Mutating an antibody Fv against a DUF2283 protein

The target was a DUF2283 domain-containing protein from Actinomycetes, and the site was a set of its strands and neighbouring loops.

Target sequence: MRTTFDAEADAVYMAPVPEIAPGRSARNEVVETSGGTVVFDFDQAGMLLGVEVLGATNLLSGAFLAGAERIDQQ

Starting Fv: VH: EVQLVESGGGLVQPGGSLRLSCAASGFTISTFAIHWVRQSPGKGLEWVARINPQYGDTRYADSVKGRFTISADTSKNTAYLQMNSLRAEDTAIYYCSRGSRLLTNLLFYWGQGTLVTVSS VL: DIQMTQSPILLSASVGDRVTITCRASQDVGNQVAWYQQRTNGSPRLLIYSGSRLASGVPSRFSGSRSGTDFTLTISSLQPEDEADYYCQQTYDLPVTFGAGTKVEIK

This is the structural model for those sequences.
């Protein structure tokens, strides 16, 4: 599983699959919580392609975030 | 640091062409939707086009369809807006903007803008 | 296309005042509204997304709320640096559309 953290946007993306082919994403589901927004991305068959967490510092532990690949430091 | 830097604006006559560039740094554009949004005194903020390179998807506002083309060169980490058959009403500051990874229409980052003036 | 009707067009207020800007969507967009600040000679800056979620680095005096298709941006105590134009945007569907803007002036 690849996990990336955009600290400026306070956004984490997690992908249970290593790569997503173009055109696979078919539908998003959005869940609002008190601390942030969680977005689920599914393909046409209903398989989970990835998850995005907005408000990541509210919803995810500091230890989890420290282990994520930082994309805003490149 | 995530940055978007627009360039290529200028003065052009009606019917002319211009290509805008949006150079991205601090992220790889191939996995994010990139938008062009323009701003003018008469129309305010107006969405122009979106490219999502990972999904192979481009979308255009009706006002620019057939005249403008959005593209990306992932090897240069740069998006482009080719503007043809320009009209006076296309005069605006053009911004590029990036969404979140999955909320592609939410505009987290904006560049500084580049001015396009279409005038005789 | 979804229209975003924003009011007022111009708002003049004093430092410390509570300021409220409203935006109505022409159809149900759920919570999918964002608010942007644009200072003179600046680019738009995201303040609020998902109707009420404060973006990172934005002061807590900014808040957003929703009642049906009506969305509100509130500044609880206006500061001099809040003098700017403010825009709502629906993020629900393409073409994404913006309100006409509200100019907030310090008197």

Every structure and every change in binding here came from prediction, not measurement. HC and LC mark the binder's heavy and light chains, each numbered sequentially; residues without a chain label are the target's.

The site mixed hydrophobic residues (Y13, V39, L54) with acidic ones (D6, E32, D41, E52). CDR-H3 lay against the strands, CDR-H2 reached S25, and CDR-L2 met E32 and the loop after it.

Step 1 combined HC L103F with LC S50N/R53T. HC L103 had rested on V39 and L54, LC S50 had hydrogen-bonded to E32, and LC R53 had salt-bridged E32 and bonded to the nearby backbone. The variant was predicted to be far less able to bind and was dropped. HC F103 lost V39, LC N50 switched to T37, and LC T53 only brushed the loop. LC N31 picked up E32, apparently too little to compensate.

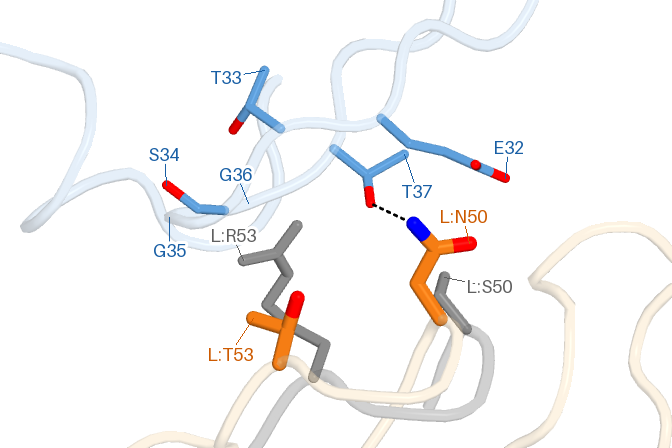
LC S50N/R53T near E32 to T37, with old side chains gray, new ones orange and target residues blue. Dashes in these pictures mark polar contacts in a single prediction; the text counts only contacts that most of the models share.

Step 2 was HC L102R/Y109M. HC L102 had nestled among Y13, V39, D41, V51 and E52, while HC Y109 had hydrogen-bonded to D6 and the A9 backbone. The pair seemed to diminish predicted affinity greatly. No reliable pose emerged, so contacts could not explain it; arginine may have fitted the partly hydrophobic patch poorly, and methionine lacks tyrosine's hydroxyl.

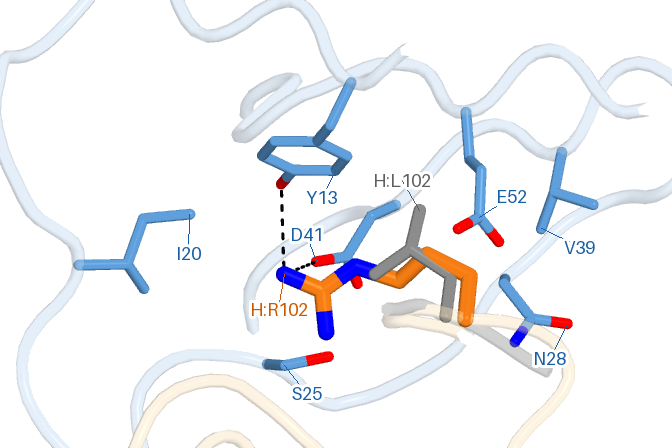
HC L102R with Y13, V39, D41 and E52.

Step 3, HC Y55L/F108T, replaced a tyrosine lying against S25 and a phenylalanine covering A9 and L54. It pushed modelled binding downward. HC L55 still met S25, but HC T108 made no lasting contact, and LC R53 lost its salt bridge. Threonine was probably too small and polar to cover that hydrophobic surface.

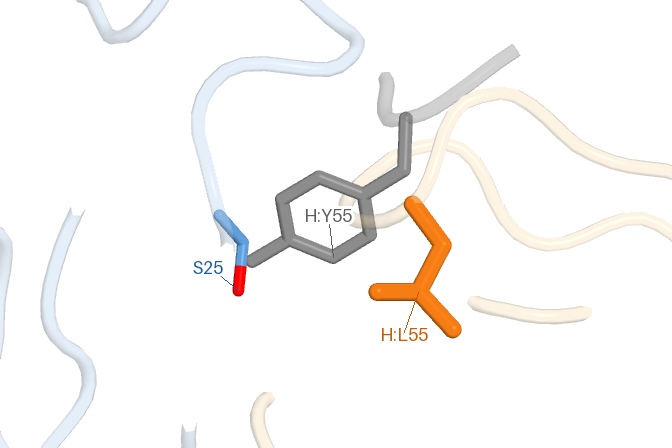
HC Y55L beside S25, with the old binder laid onto the new pose.

Step 4 paired HC Y55R with LC R53H, changing the tyrosine on S25 and the arginine bridging to E32. Relative to the working design, still the starting Fv, the computed interaction was stronger, and both mutations were kept. HC R55 lay against S25 and A26, and HC P53 and HC Q54 gained backbone hydrogen bonds along G23 to S25. LC H53 held E32 through a hydrogen bond. The new backbone pairing may have supplied the gain, though neither mutation was tested alone.

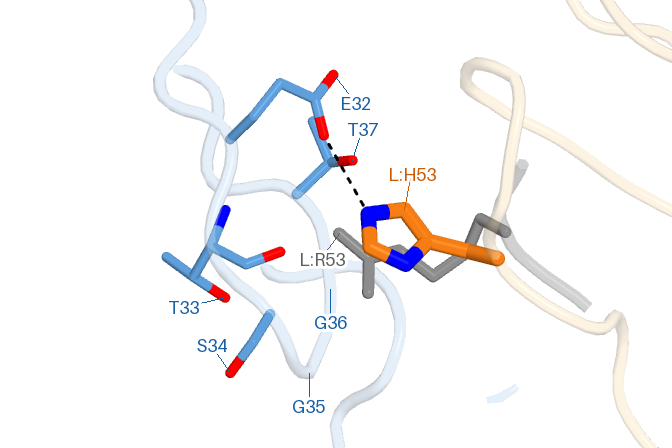
LC R53H near E32 to T37.

Step 5 brought HC F32Y/R55N and LC Y49N. HC F32 had touched I71, HC R55 had touched S25 and A26, and LC Y49 had covered L54 while bonding to the G55 backbone. The variant was expected to be less able to bind. All these contacts faded or vanished, as did part of the CDR-H2 backbone pairing, which likely outweighed new contacts from LC S56 to A7 and E8.

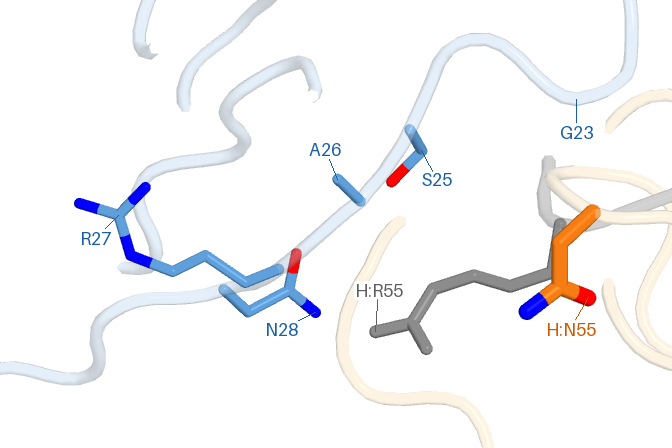
HC R55N near G23, S25 and A26.

Step 6 was HC T31E/P53L/Q54D. The threonine had made no stable contact, while the proline and glutamine had paired with the G23 to S25 backbone. Predicted affinity seemed about intact, and the working design stayed. HC E31 formed a salt bridge with R2, but the backbone pairing gave way to glancing contacts around P22.

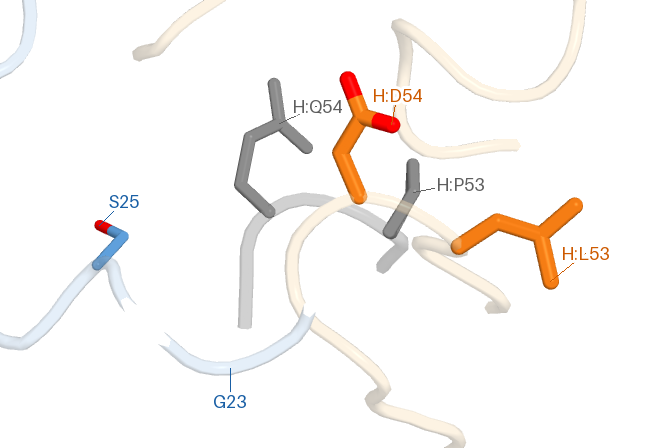
HC P53L/Q54D near G23 and S25.

Step 7, HC R98G/L102Y, changed the arginine salt-bridged to D6 and the leucine among Y13, V39 and V51. It pushed computed binding sharply downward. HC Y102 kept the leucine's contacts and added a hydrogen bond to Y13, whereas HC G98 lost D6 and CDR-H2 loosened. The missing salt bridge was a plausible cause, although crowding by tyrosine could not be excluded.

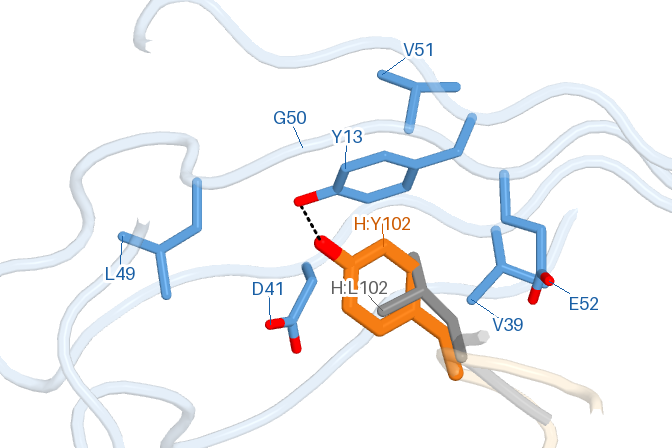
HC L102Y among Y13, V39, D41, G50, V51 and E52.

Step 8 was HC F27V/L102I, altering a phenylalanine that had grazed I71 and the same central leucine. Against the working design, the modelled interaction was neither clearly stronger nor weaker, and the pair was not kept. HC V27 stayed peripheral. HC I102 occupied much the same patch, suggesting that a similar aliphatic side chain was tolerated, even though the backbone bond to N28 went and HC L103 left L54.

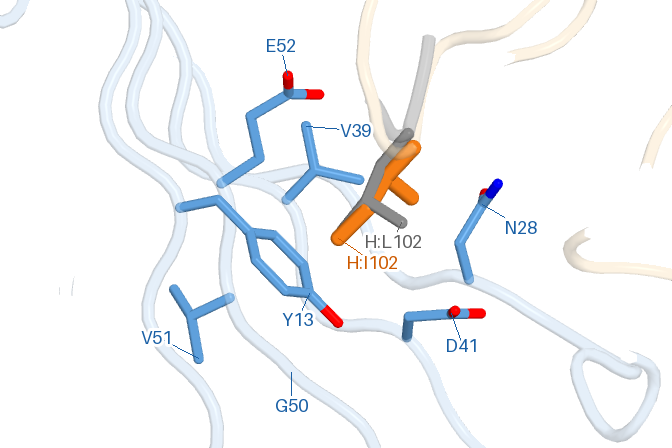
HC L102I among Y13, N28, V39, V51 and E52.

Step 9 tried HC P53L/Q54D alone, again at the residues paired with G23 to S25. The variant was predicted to be about as able to bind and was set aside. Those backbone bonds disappeared again, but HC R55 bonded to the G23 backbone and salt-bridged D41, perhaps compensating. Comparison with step 6 suggested that HC T31E had added little.

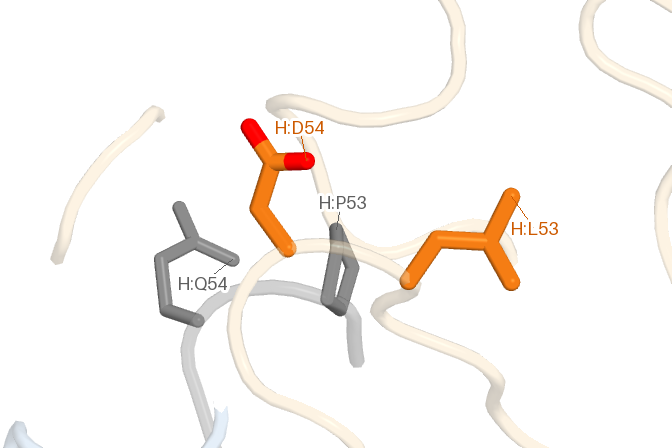
HC P53L/Q54D, with the old binder laid onto the new pose and no target residue near enough to draw.

Step 10 joined HC L102E to LC Y49F. The leucine's neighbours had included D41 and E52, and the tyrosine had contacted L54 and G55. The pair appeared to diminish predicted affinity. HC E102 lost V51 and put a negative charge near D41, while LC F49 kept L54 but lacked the hydroxyl for bonding to G55. Either cost could have mattered.

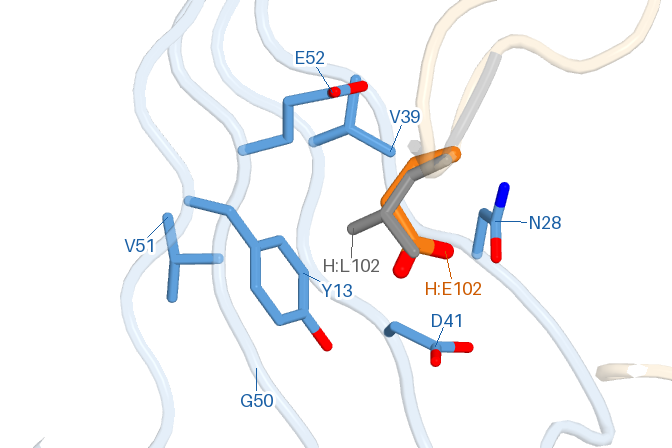
HC L102E among Y13, V39, D41 and E52.

Step 11, HC R55K/L102N, replaced the arginine on S25 and A26 and the leucine in the Y13 patch. Modelled binding fell a long way. HC K55 only skimmed the target, and HC N102 bonded to the V39 backbone but gave up Y13, D41 and V51. A small polar side chain seemed a poor substitute for leucine's packing.

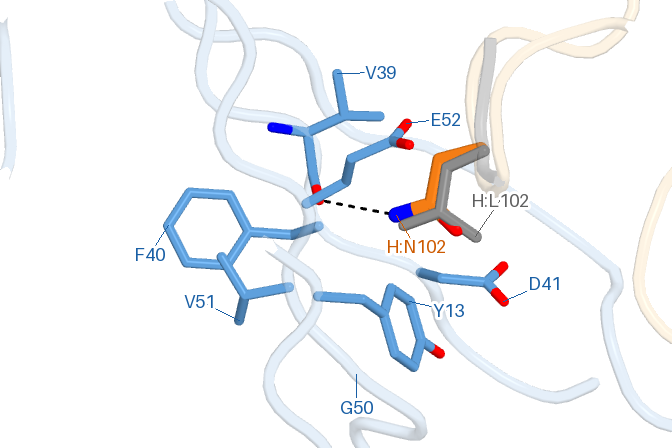
HC L102N among Y13, V39, D41, V51 and E52.

Step 12 combined HC Q54D with LC V33L. The glutamine had bonded through its backbone to G23, R24 and S25; the valine had no regular target contact. The predicted interaction was stronger than the working design's, and both were carried forward. HC D54 kept the pairing and settled against S25, despite the nearby like charge of D41. That hinted that HC P53L had broken the pairing earlier. LC L33 remained off the interface, but an indirect contribution was possible.

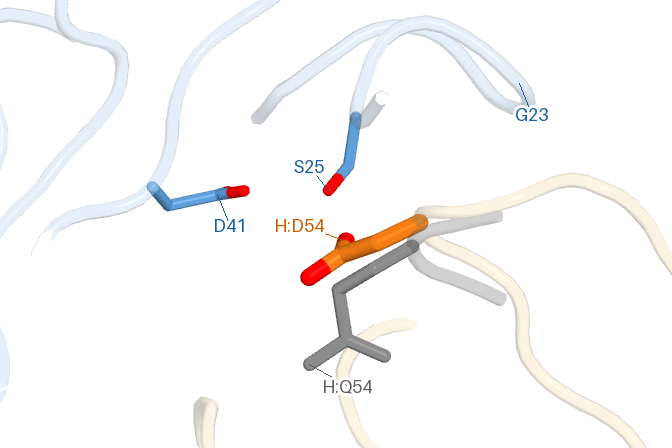
HC Q54D near G23, S25 and D41.

Step 13 was HC D54Y/R98N/R101F. HC D54 had paired with the G23 loop, HC R98 had bridged to D6, and HC R101 had leaned on Y13 with its backbone bonded to E52. The variant was computed to be much less able to bind. It could not be placed confidently, leaving the cause open, though removing arginines facing an acidic site was a reasonable suspect.

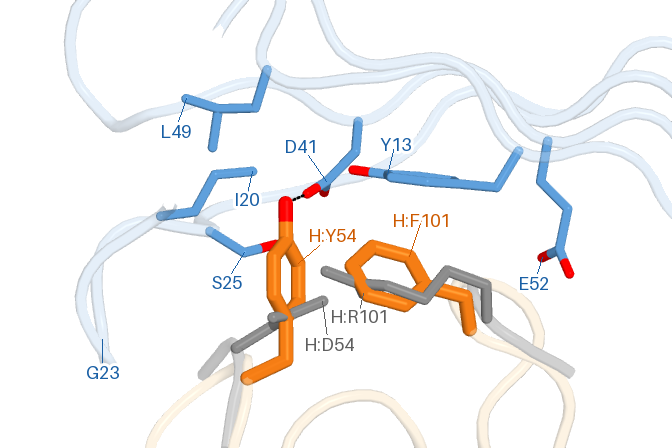
HC D54Y/R101F with Y13, G23, S25, D41 and E52.

Step 14 made HC D54N/G56D and LC G30E. The aspartate had paired with the G23 loop close to D41, HC G56 had grazed G23, and LC G30 had no persistent contact. The set seemed to enhance predicted affinity and became the working design. HC N54 preserved the backbone bonds without the like charge, and HC D56 rested on P22; either may have helped. LC E30 still did not engage the target.

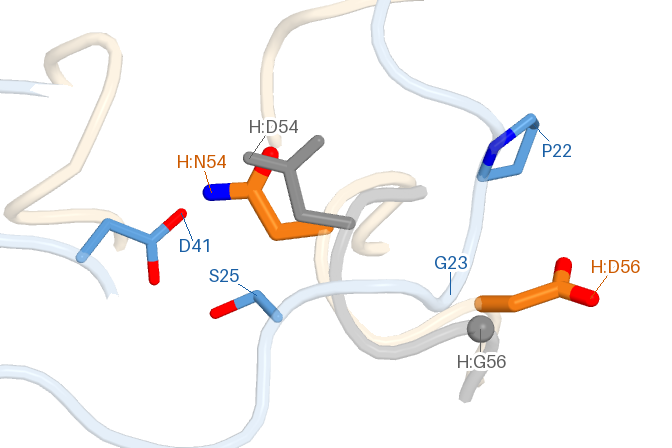
HC D54N/G56D near P22, G23, S25 and D41.

Step 15 paired HC L106R with LC S50Q. The leucine had lightly touched L54, and the serine had hydrogen-bonded to E32 and T37. The pair pushed expected binding steeply downward. HC R106 found no partner, LC Q50 lost T37, and elsewhere HC F108 left L54 and HC D56 left P22. The longer side chains may have disturbed how the loops sat.

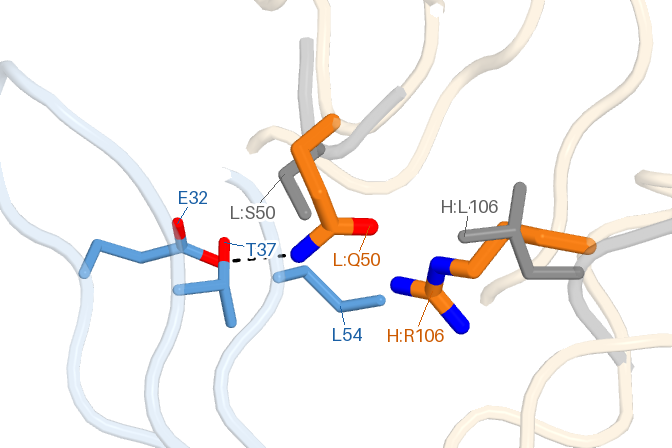
HC L106R and LC S50Q near E32, T37 and L54.

Step 16, HC N54E/D56R, changed the asparagine paired with G23 to S25 and the aspartate on P22. Relative to the working design, the modelled interaction was weaker. HC R56 still reached P22, but HC P53, HC E54 and HC R55 lost their hydrogen bonds to the target backbone. Losing that pairing had been tolerated in steps 6 and 9, so it was probably only part of the explanation.

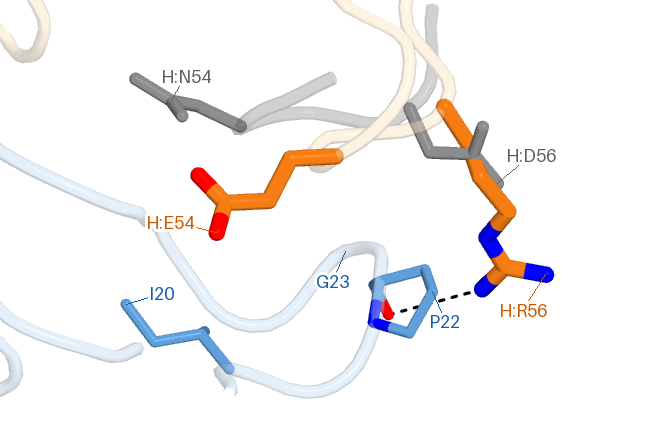
HC N54E/D56R near I20, P22 and G23, with the old binder laid onto the new pose.

The best design overall came from step 14 and carried HC Q54N/Y55R/G56D and LC G30E/V33L/R53H. It was predicted to bind far better than the start, with a confidently modelled interface.

Final Fv: VH: EVQLVESGGGLVQPGGSLRLSCAASGFTISTFAIHWVRQSPGKGLEWVARINPNRDDTRYADSVKGRFTISADTSKNTAYLQMNSLRAEDTAIYYCSRGSRLLTNLLFYWGQGTLVTVSS VL: DIQMTQSPILLSASVGDRVTITCRASQDVENQLAWYQQRTNGSPRLLIYSGSHLASGVPSRFSGSRSGTDFTLTISSLQPEDEADYYCQQTYDLPVTFGAGTKVEIK

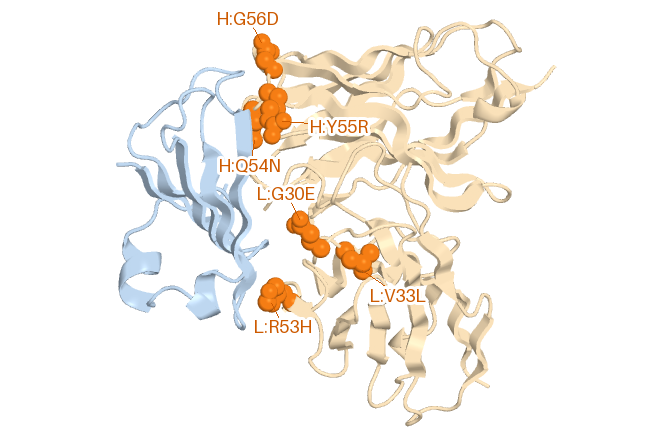
The final complex, with the target pale blue, the binder pale orange and side chains that differ from the start as orange spheres.

The predictions favored preserving CDR-H3 as the core: leucine or isoleucine at HC 102 against Y13, V39 and V51, hydrophobic HC L103 and HC F108 over L54, HC R101 on Y13, and HC R98 and HC Y109 directed at D6. On the light chain they favored LC Y49 for both ring and hydroxyl, small LC S50 between E32 and T37, and a hydrogen-bonding partner for E32, such as histidine, at LC 53. Every predicted gain involved CDR-H2, which ended with HC P53 and neutral HC N54 pairing with the G23 to S25 backbone, HC R55 on S25 and HC D56 on P22.

They disfavored variants with a charged or small polar residue at HC 102, no arginine at HC 98, less cover over L54, or longer side chains at LC 50. Because mutations came in groups, these preferences for single positions remained inferences.